Mutating a minibinder against a bacterial glutaredoxin domain

The starting design is a 63-residue minibinder that lays its third strand alongside a strand of its target, a glutaredoxin domain-containing protein from Candidatus Methylacidithermus pantelleriae, and rests its helix against a target helix.

Target sequence: MLGFPMLESMARVVLYVRTGCPWCAEVEKILDRYGLSYDRVDILRNPQGGRRLAKMIGKAKTPALEWDDEVLAAFSEAELKSFLELRGIV

Starting binder sequence: QTITITETRVDGNYILTYISPSGATLISRAAGADEAARRRRARRIRRRLIRFARRFGRVRIIR

Backbone model:
């Protein structure tokens, strides 16, 4: 497994956040606790990231988790956990 | 509570959307080179979305 981390090498994972968002910060702690590798995009510092998010879900709502061709937004901690479990993270 | 999954077609691609009563949203796009590929991807996504949604309530599918 060490030379072939299936989850890290196979999926494109992006977490969209904004500075000053408390739920965003909590989500980052949750993902870090699970050991998930992801790209962090702060839409206040990266306007293209905000535009991409708005194209995918109709608005630049953060936090949002993009996993390949799916986007989860406006989620609770329980919904985040279930999403990750179905993808083998937890 | 009832969880709605909506499946629609946009420019030949399938768009599947999970919306909970609390407003949580998961949007999935099944794109591909041909209709058979798009249909196969949509079926995989639909199964995954149903499994996900059933953890939170009864599932209703709208097409």
């Amino acid at each position: 497994m060490l030379g072939f981390p299936m989850l890290e090498s196979m999926a494109r994972v992006v977490l969209y956040v904004r500075t000053g968002c408390p739920w965003c910060a909590e989500v980052e702690k949750i993902l870090d606790r699970y050991g998930l590798s992801y790209d962090r995009v702060d839409i206040l510092r990266n306007p293209q990231g905000g535009r991409r998010l708005a194209k995918m879900i109709g608005k630049a709502k953060t936090p949002a988790l993009e996993w390949d061709d799916e986007v989860l937004a406006a989620f609770s901690e329980a919904e985040l956990k279930s999403f990750l479990e179905l993808r083998g993270i937890v | 509570q009832t969880i709605t999954i909506t499946e629609t077609r946009v420019d030949g691609n399938y768009i599947l959307t999970y919306i909970s009563p609390s407003g949580a949203t998961l949007i999935s796009r099944a794109a591909g080179a041909d209709e058979a590929a798009r249909r196969r991807r949509a079926r995989r996504i639909r199964r995954r979305l149903i499994r996900f949604a059933r953890r939170f309530g009864r599932v209703r599918i709208i097409r």

Along the strand, binder Thr25, Ile27 and Arg29 make backbone hydrogen bonds with target Ala73, Val71 and Asp69. From the helix, binder Phe52, Arg55 and Phe56 meet the target surface between Ala78 and Leu86. Binder Ser28 and Arg48 both reach target Glu70.

All structures and binding effects here are computed, not measured, and may be mistaken. Each mutant is compared with the parent, the best design up to that point.

1. What does R29H do, on the binder's third strand? Predicted binding is essentially unchanged, and the parent stays. Histidine makes the same backbone hydrogen bond to target Asp69 as arginine. That bond uses no side-chain atoms, which probably explains the tolerance.

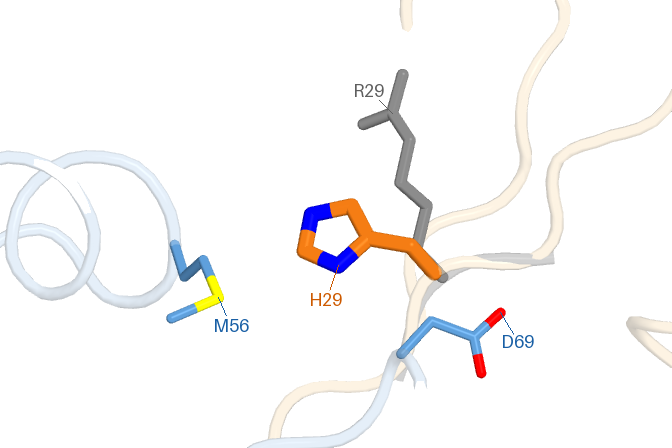
R29H near target Met56 and Asp69, with the old side chain in gray, the new one in orange and target residues in blue. Throughout, dashed lines are the polar contacts of just the one model drawn; the description keeps to bonds found in a majority of the models.

2. How does the pair Y18H/F52L fare, in the second strand and the helix? This mutant is predicted to bind worse and is set aside. In the parent, Tyr18 hydrogen-bonds to target Glu79, while Phe52 lies against target Glu79, Ser82, Phe83 and Leu86. The mutant cannot be placed reliably on the target. Both replacements are smaller and may fall short of their partners, but their effects cannot be separated.

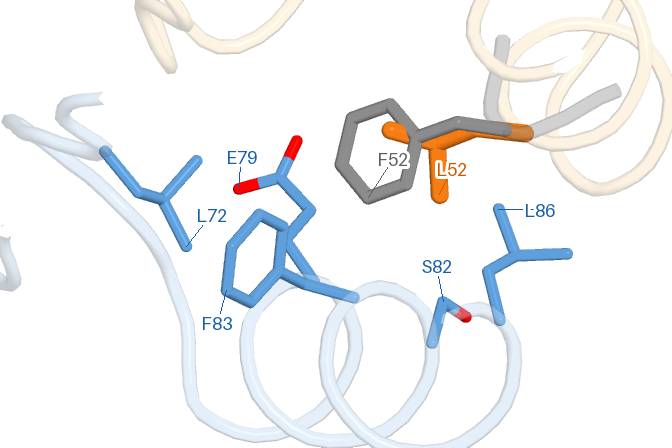
F52L, with target Leu72, Glu79, Ser82, Phe83 and Leu86.

3. What about a larger ring on the helix, with F56W? It is predicted to be harmless, though with no gain to justify keeping it. Tryptophan covers target Ala78, Glu79 and Ser82 just as phenylalanine does, while the hydrogen bond from binder Tyr18 to target Glu79 disappears. The site seems to have room for either aromatic side chain.

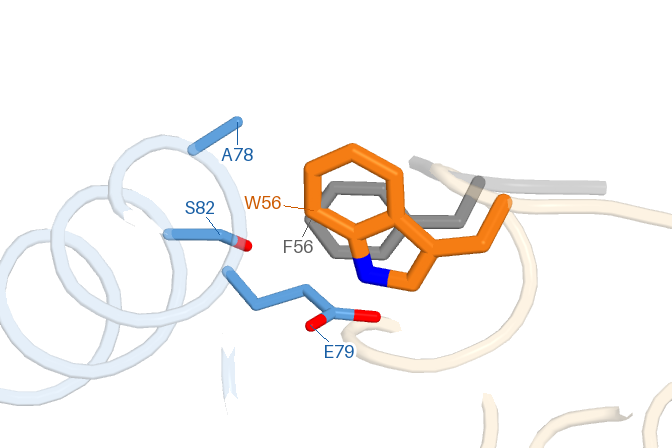
F56W, with target Ala78, Glu79 and Ser82.

4. What happens with S28K, on the third strand? The mutation is computed to be strongly unfavorable and is dropped. Ser28 sits against target Glu70 and hydrogen-bonds to it. Lysine might seem a natural partner for glutamate, yet no dependable bound arrangement emerges. Perhaps the space suits only a short side chain, or another positive charge crowds binder Arg48, which already pairs with Glu70.

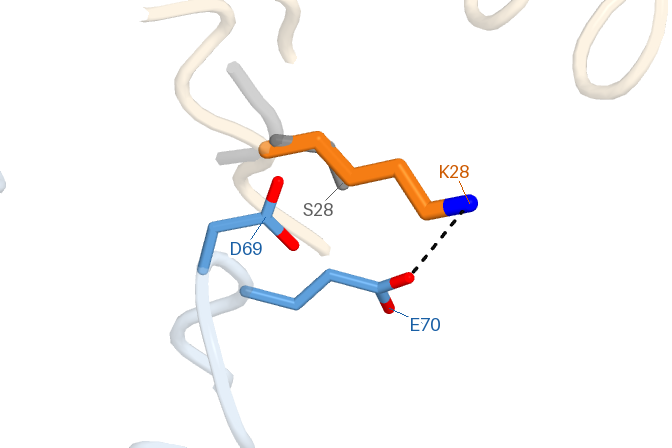
S28K, with target Asp69 and Glu70.

5. How does a polar side chain do on the same strand, in L26Q? Predicted binding is about the same, so the parent keeps leucine. Leu26 touches target Val71, Leu72 and Phe83. Glutamine retains the last two, and binder Arg48 picks up contact with target Leu86. The methylene groups of glutamine may supply enough of the nonpolar surface that leucine offers.

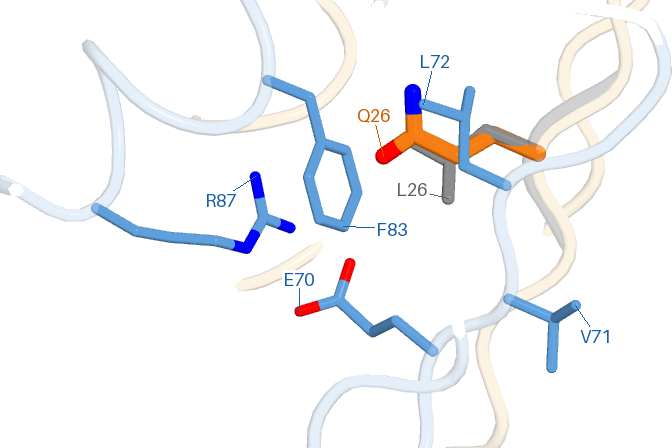
L26Q, with target Glu70, Val71, Leu72, Phe83 and Arg87.

6. What follows from L49K, in the helix? It is predicted to be harmful and is not kept. Leu49 has no consistent contact with the target, yet the mutant's placement becomes uncertain. Lost contacts cannot explain this. One possibility is that leucine helps seat the binder's helix against its own sheet, where a charge would be costly.

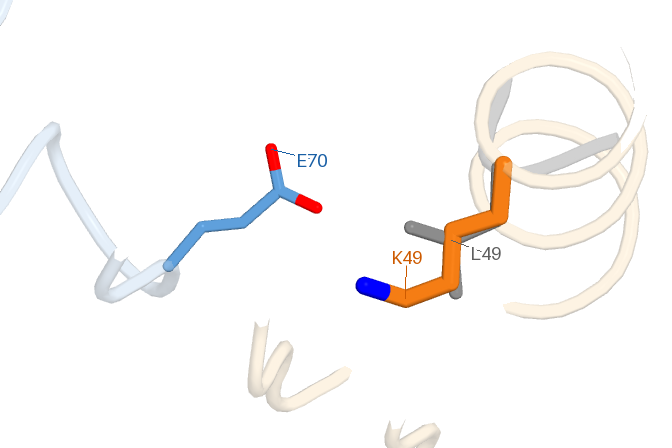
L49K, with target Glu70.

7. And if the helix takes a charge through F56R? Predicted binding is reduced, and phenylalanine stays. Its contacts with target Ala78, Glu79 and Ser82 give way to a complex that cannot be modelled with confidence, even though arginine could in principle pair with Glu79. Since tryptophan is tolerated, this patch appears to prefer a broad aromatic face to a flexible, charged chain.

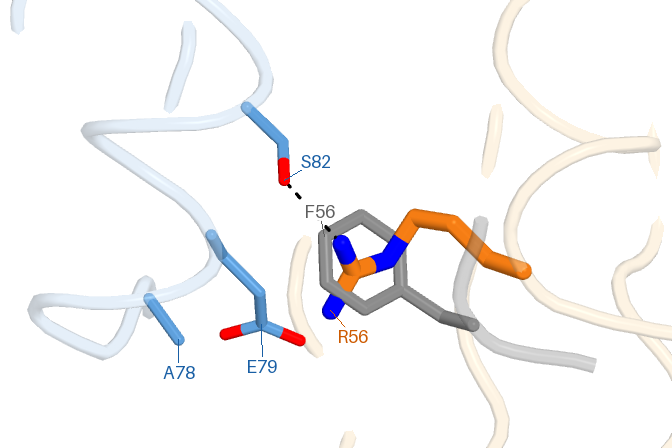
F56R, with target Ala78, Glu79 and Ser82.

8. What does one added methyl group do, in G23A? The mutant is predicted to bind better and becomes the parent. Glycine and alanine both only graze target Ala74, and binder Leu26 loses its contact with target Val71, so the contacts do not account for the gain. Alanine restricts the backbone more than glycine, which might steady this end of the third strand.

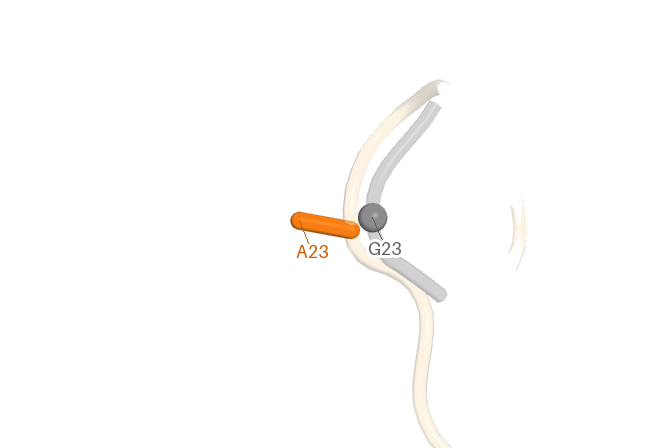
G23A, with no target residue close enough to be drawn.

9. How does one positive side chain compare with another, in R48K? The swap is computed to be unfavorable, and arginine remains. Arg48, on the helix, forms a salt bridge with target Glu70 despite lying near the like charge of target Arg87. Lysine loses the bridge and merely brushes target Leu86. The longer reach and forked hydrogen-bonding tip of arginine probably matter as well as its charge.

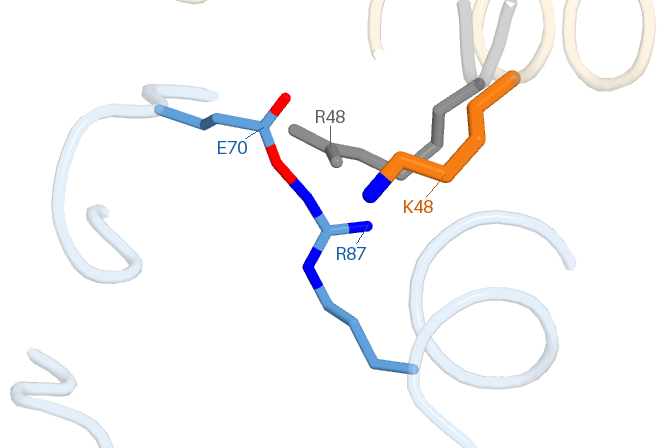
R48K, with target Glu70 and Arg87.

10. What comes of I27T, midway along the third strand? Predicted binding is improved, and the mutation is carried forward. Like isoleucine, threonine rests on target Ile57 and keeps the backbone hydrogen bond with target Val71. Elsewhere, binder Arg55 settles against target Ser82. Threonine preserves the branched shape that suits a strand and may be more comfortable partly exposed to water, though the local contacts show no clear cause.

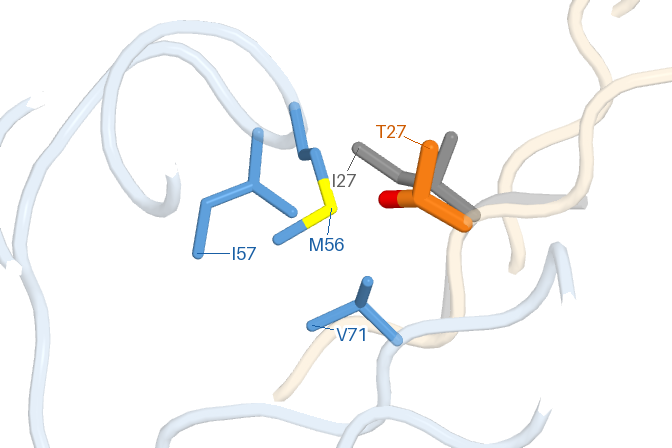
I27T, with target Met56, Ile57 and Val71.

11. What about D34S, in a binder loop? It is predicted to be helpful and joins the parent. Neither aspartate nor serine makes lasting contact with the target, but binder Thr25 gains a hydrogen bond to target Lys61. The effect is presumably indirect, whether through a shift in the loop or through removing a negative charge from a binder that faces several acidic residues.

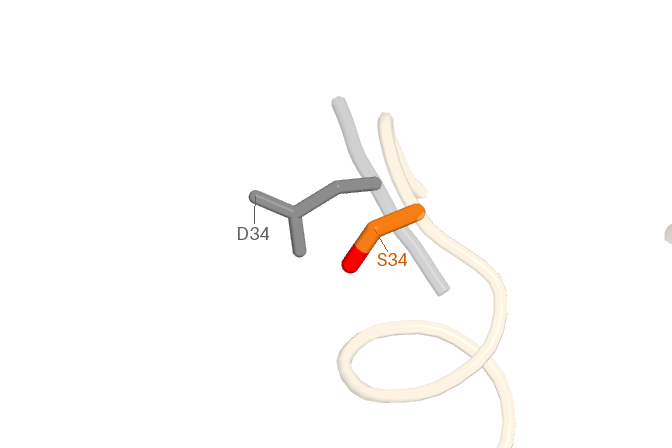
D34S, with no target residue close enough to be drawn.

12. How does T2I/A23G fare, changing the first strand and restoring glycine in the third? The pair is computed to be favorable and gives the new parent. Position 2 stays clear of the target, and position 23 makes a backbone hydrogen bond to target Lys61 as either alanine or glycine. Isoleucine might stabilize the binder's sheet, but neither mutation can be credited alone. Evidently the earlier gain from alanine does not make it indispensable.

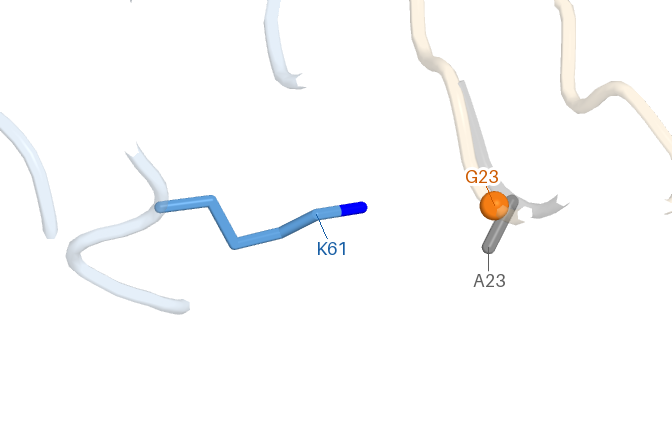
A23G, with target Lys61.

13. What happens when one side chain grows and another shrinks, in T25W/F52S? The mutant is predicted to bind far worse and is discarded. In the parent, Thr25 pairs its backbone with target Ala73, and Phe52 covers target Glu79, Ser82, Phe83 and Leu86. No trustworthy complex is found for the mutant. Tryptophan could crowd the strand pairing and serine could leave a hydrophobic patch bare, so either or both may be responsible.

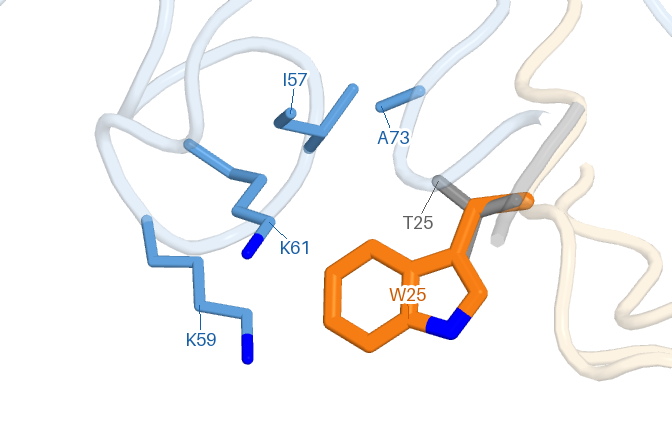
T25W, with target Ile57, Lys59, Lys61 and Ala73.

14. What does T25Y do by itself? Predicted binding is greatly reduced, so threonine stays. Tyrosine keeps the backbone hydrogen bond with target Ala73 and even adds packing against Ala73 and Ile57 of the target. Extra contact is therefore no guarantee of improvement, and the contacts leave this loss unexplained. A bulky ring may strain a junction that suits small, branched threonine.

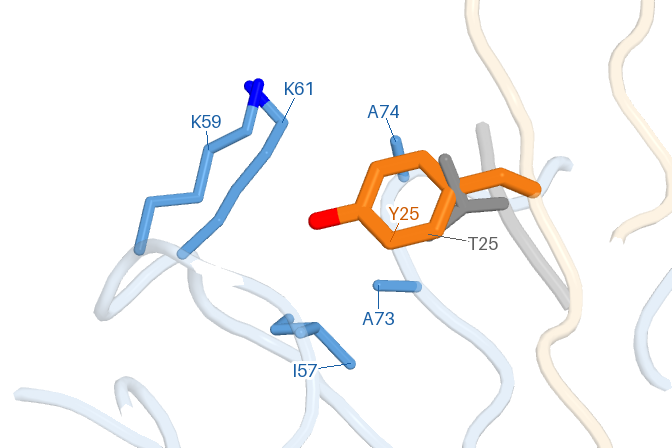
T25Y, with target Ile57, Lys59, Lys61, Ala73 and Ala74.

15. And F52V by itself, in the helix? It is predicted to be very harmful and is rejected. Without the ring that spans target Glu79, Ser82, Phe83 and Leu86, the binder has no well-defined position. Valine is hydrophobic but probably too short to fill that space, and it is less at home in a helix. The losses in the pairs containing leucine or serine here are consistent with a need for the ring.

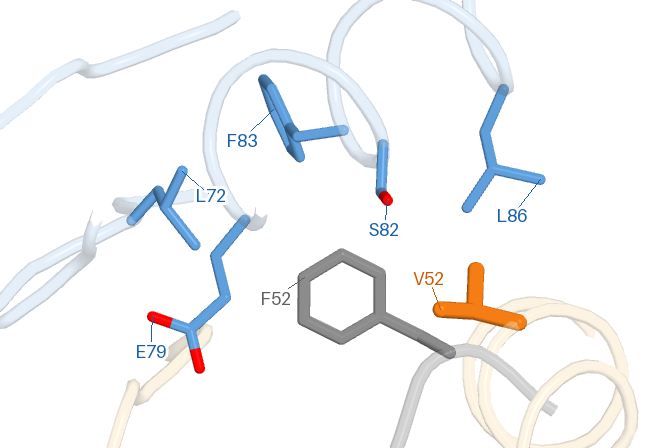
F52V, with target Leu72, Glu79, Ser82, Phe83 and Leu86.

16. What do two conservative swaps do together, in R48K/F52Y? They are computed to be highly unfavorable, and the parent stands. The mutant has no convincing bound structure to replace the parent's, where Arg48 bridges to target Glu70 and Phe52 lies on the target helix. Tyrosine might push a hydroxyl toward target Phe83 and Leu86, but R48K alone was predicted to harm an earlier parent, so tyrosine's share is unknown.

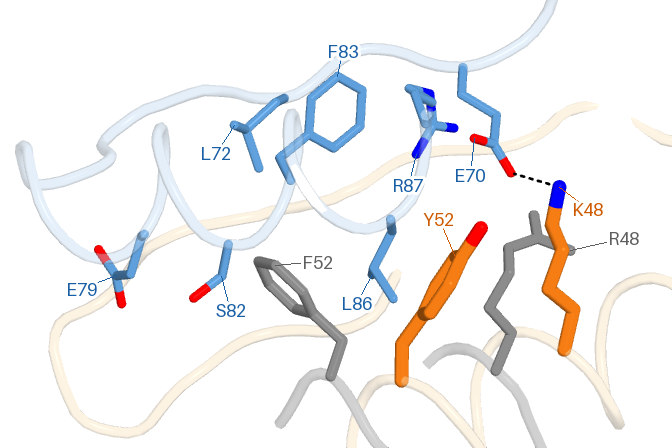
R48K/F52Y, with target Glu70, Leu72, Glu79, Ser82, Phe83, Leu86 and Arg87.

The best design overall is mutant 12, which carries T2I/I27T/D34S, with position 23 back at its original glycine. It is predicted to bind far better than the starting design, and its interface is modelled with confidence.

Final binder sequence: QIITITETRVDGNYILTYISPSGATLTSRAAGASEAARRRRARRIRRRLIRFARRFGRVRIIR

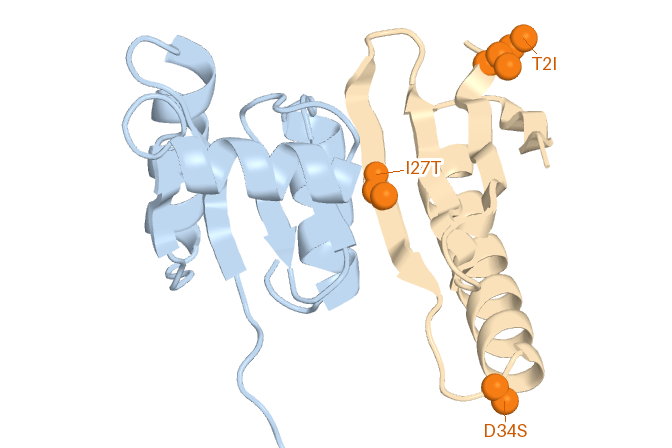
The whole final complex, with the target in pale blue, the binder in pale orange and side chains that differ from the start as orange spheres.

So what does this target want from a binder? The predictions favor a strand that pairs with target Val71 and Ala73, with compact side chains along it: threonine at binder positions 25 and 27, and serine at 28 to meet target Glu70. Position 26, over target Leu72 and Phe83, accepts leucine or glutamine. On the helix, they favor phenylalanine at 52 against target Phe83 and Leu86, an aromatic ring at 56 over target Ala78, Glu79 and Ser82, and arginine at 48 to reach Glu70.

Around this core, the final model pairs binder Arg41 with target Asp69, Arg55 with target Glu85, Tyr18 with target Glu79, and the Gly23 backbone with target Lys61, although none of these links is tested in isolation. The predictions argue against a bulky ring at binder position 25, a small side chain at 52, lysine at 28, 48 or 49, and arginine at 56. Facing an acidic target residue is not reason enough to add a positive charge.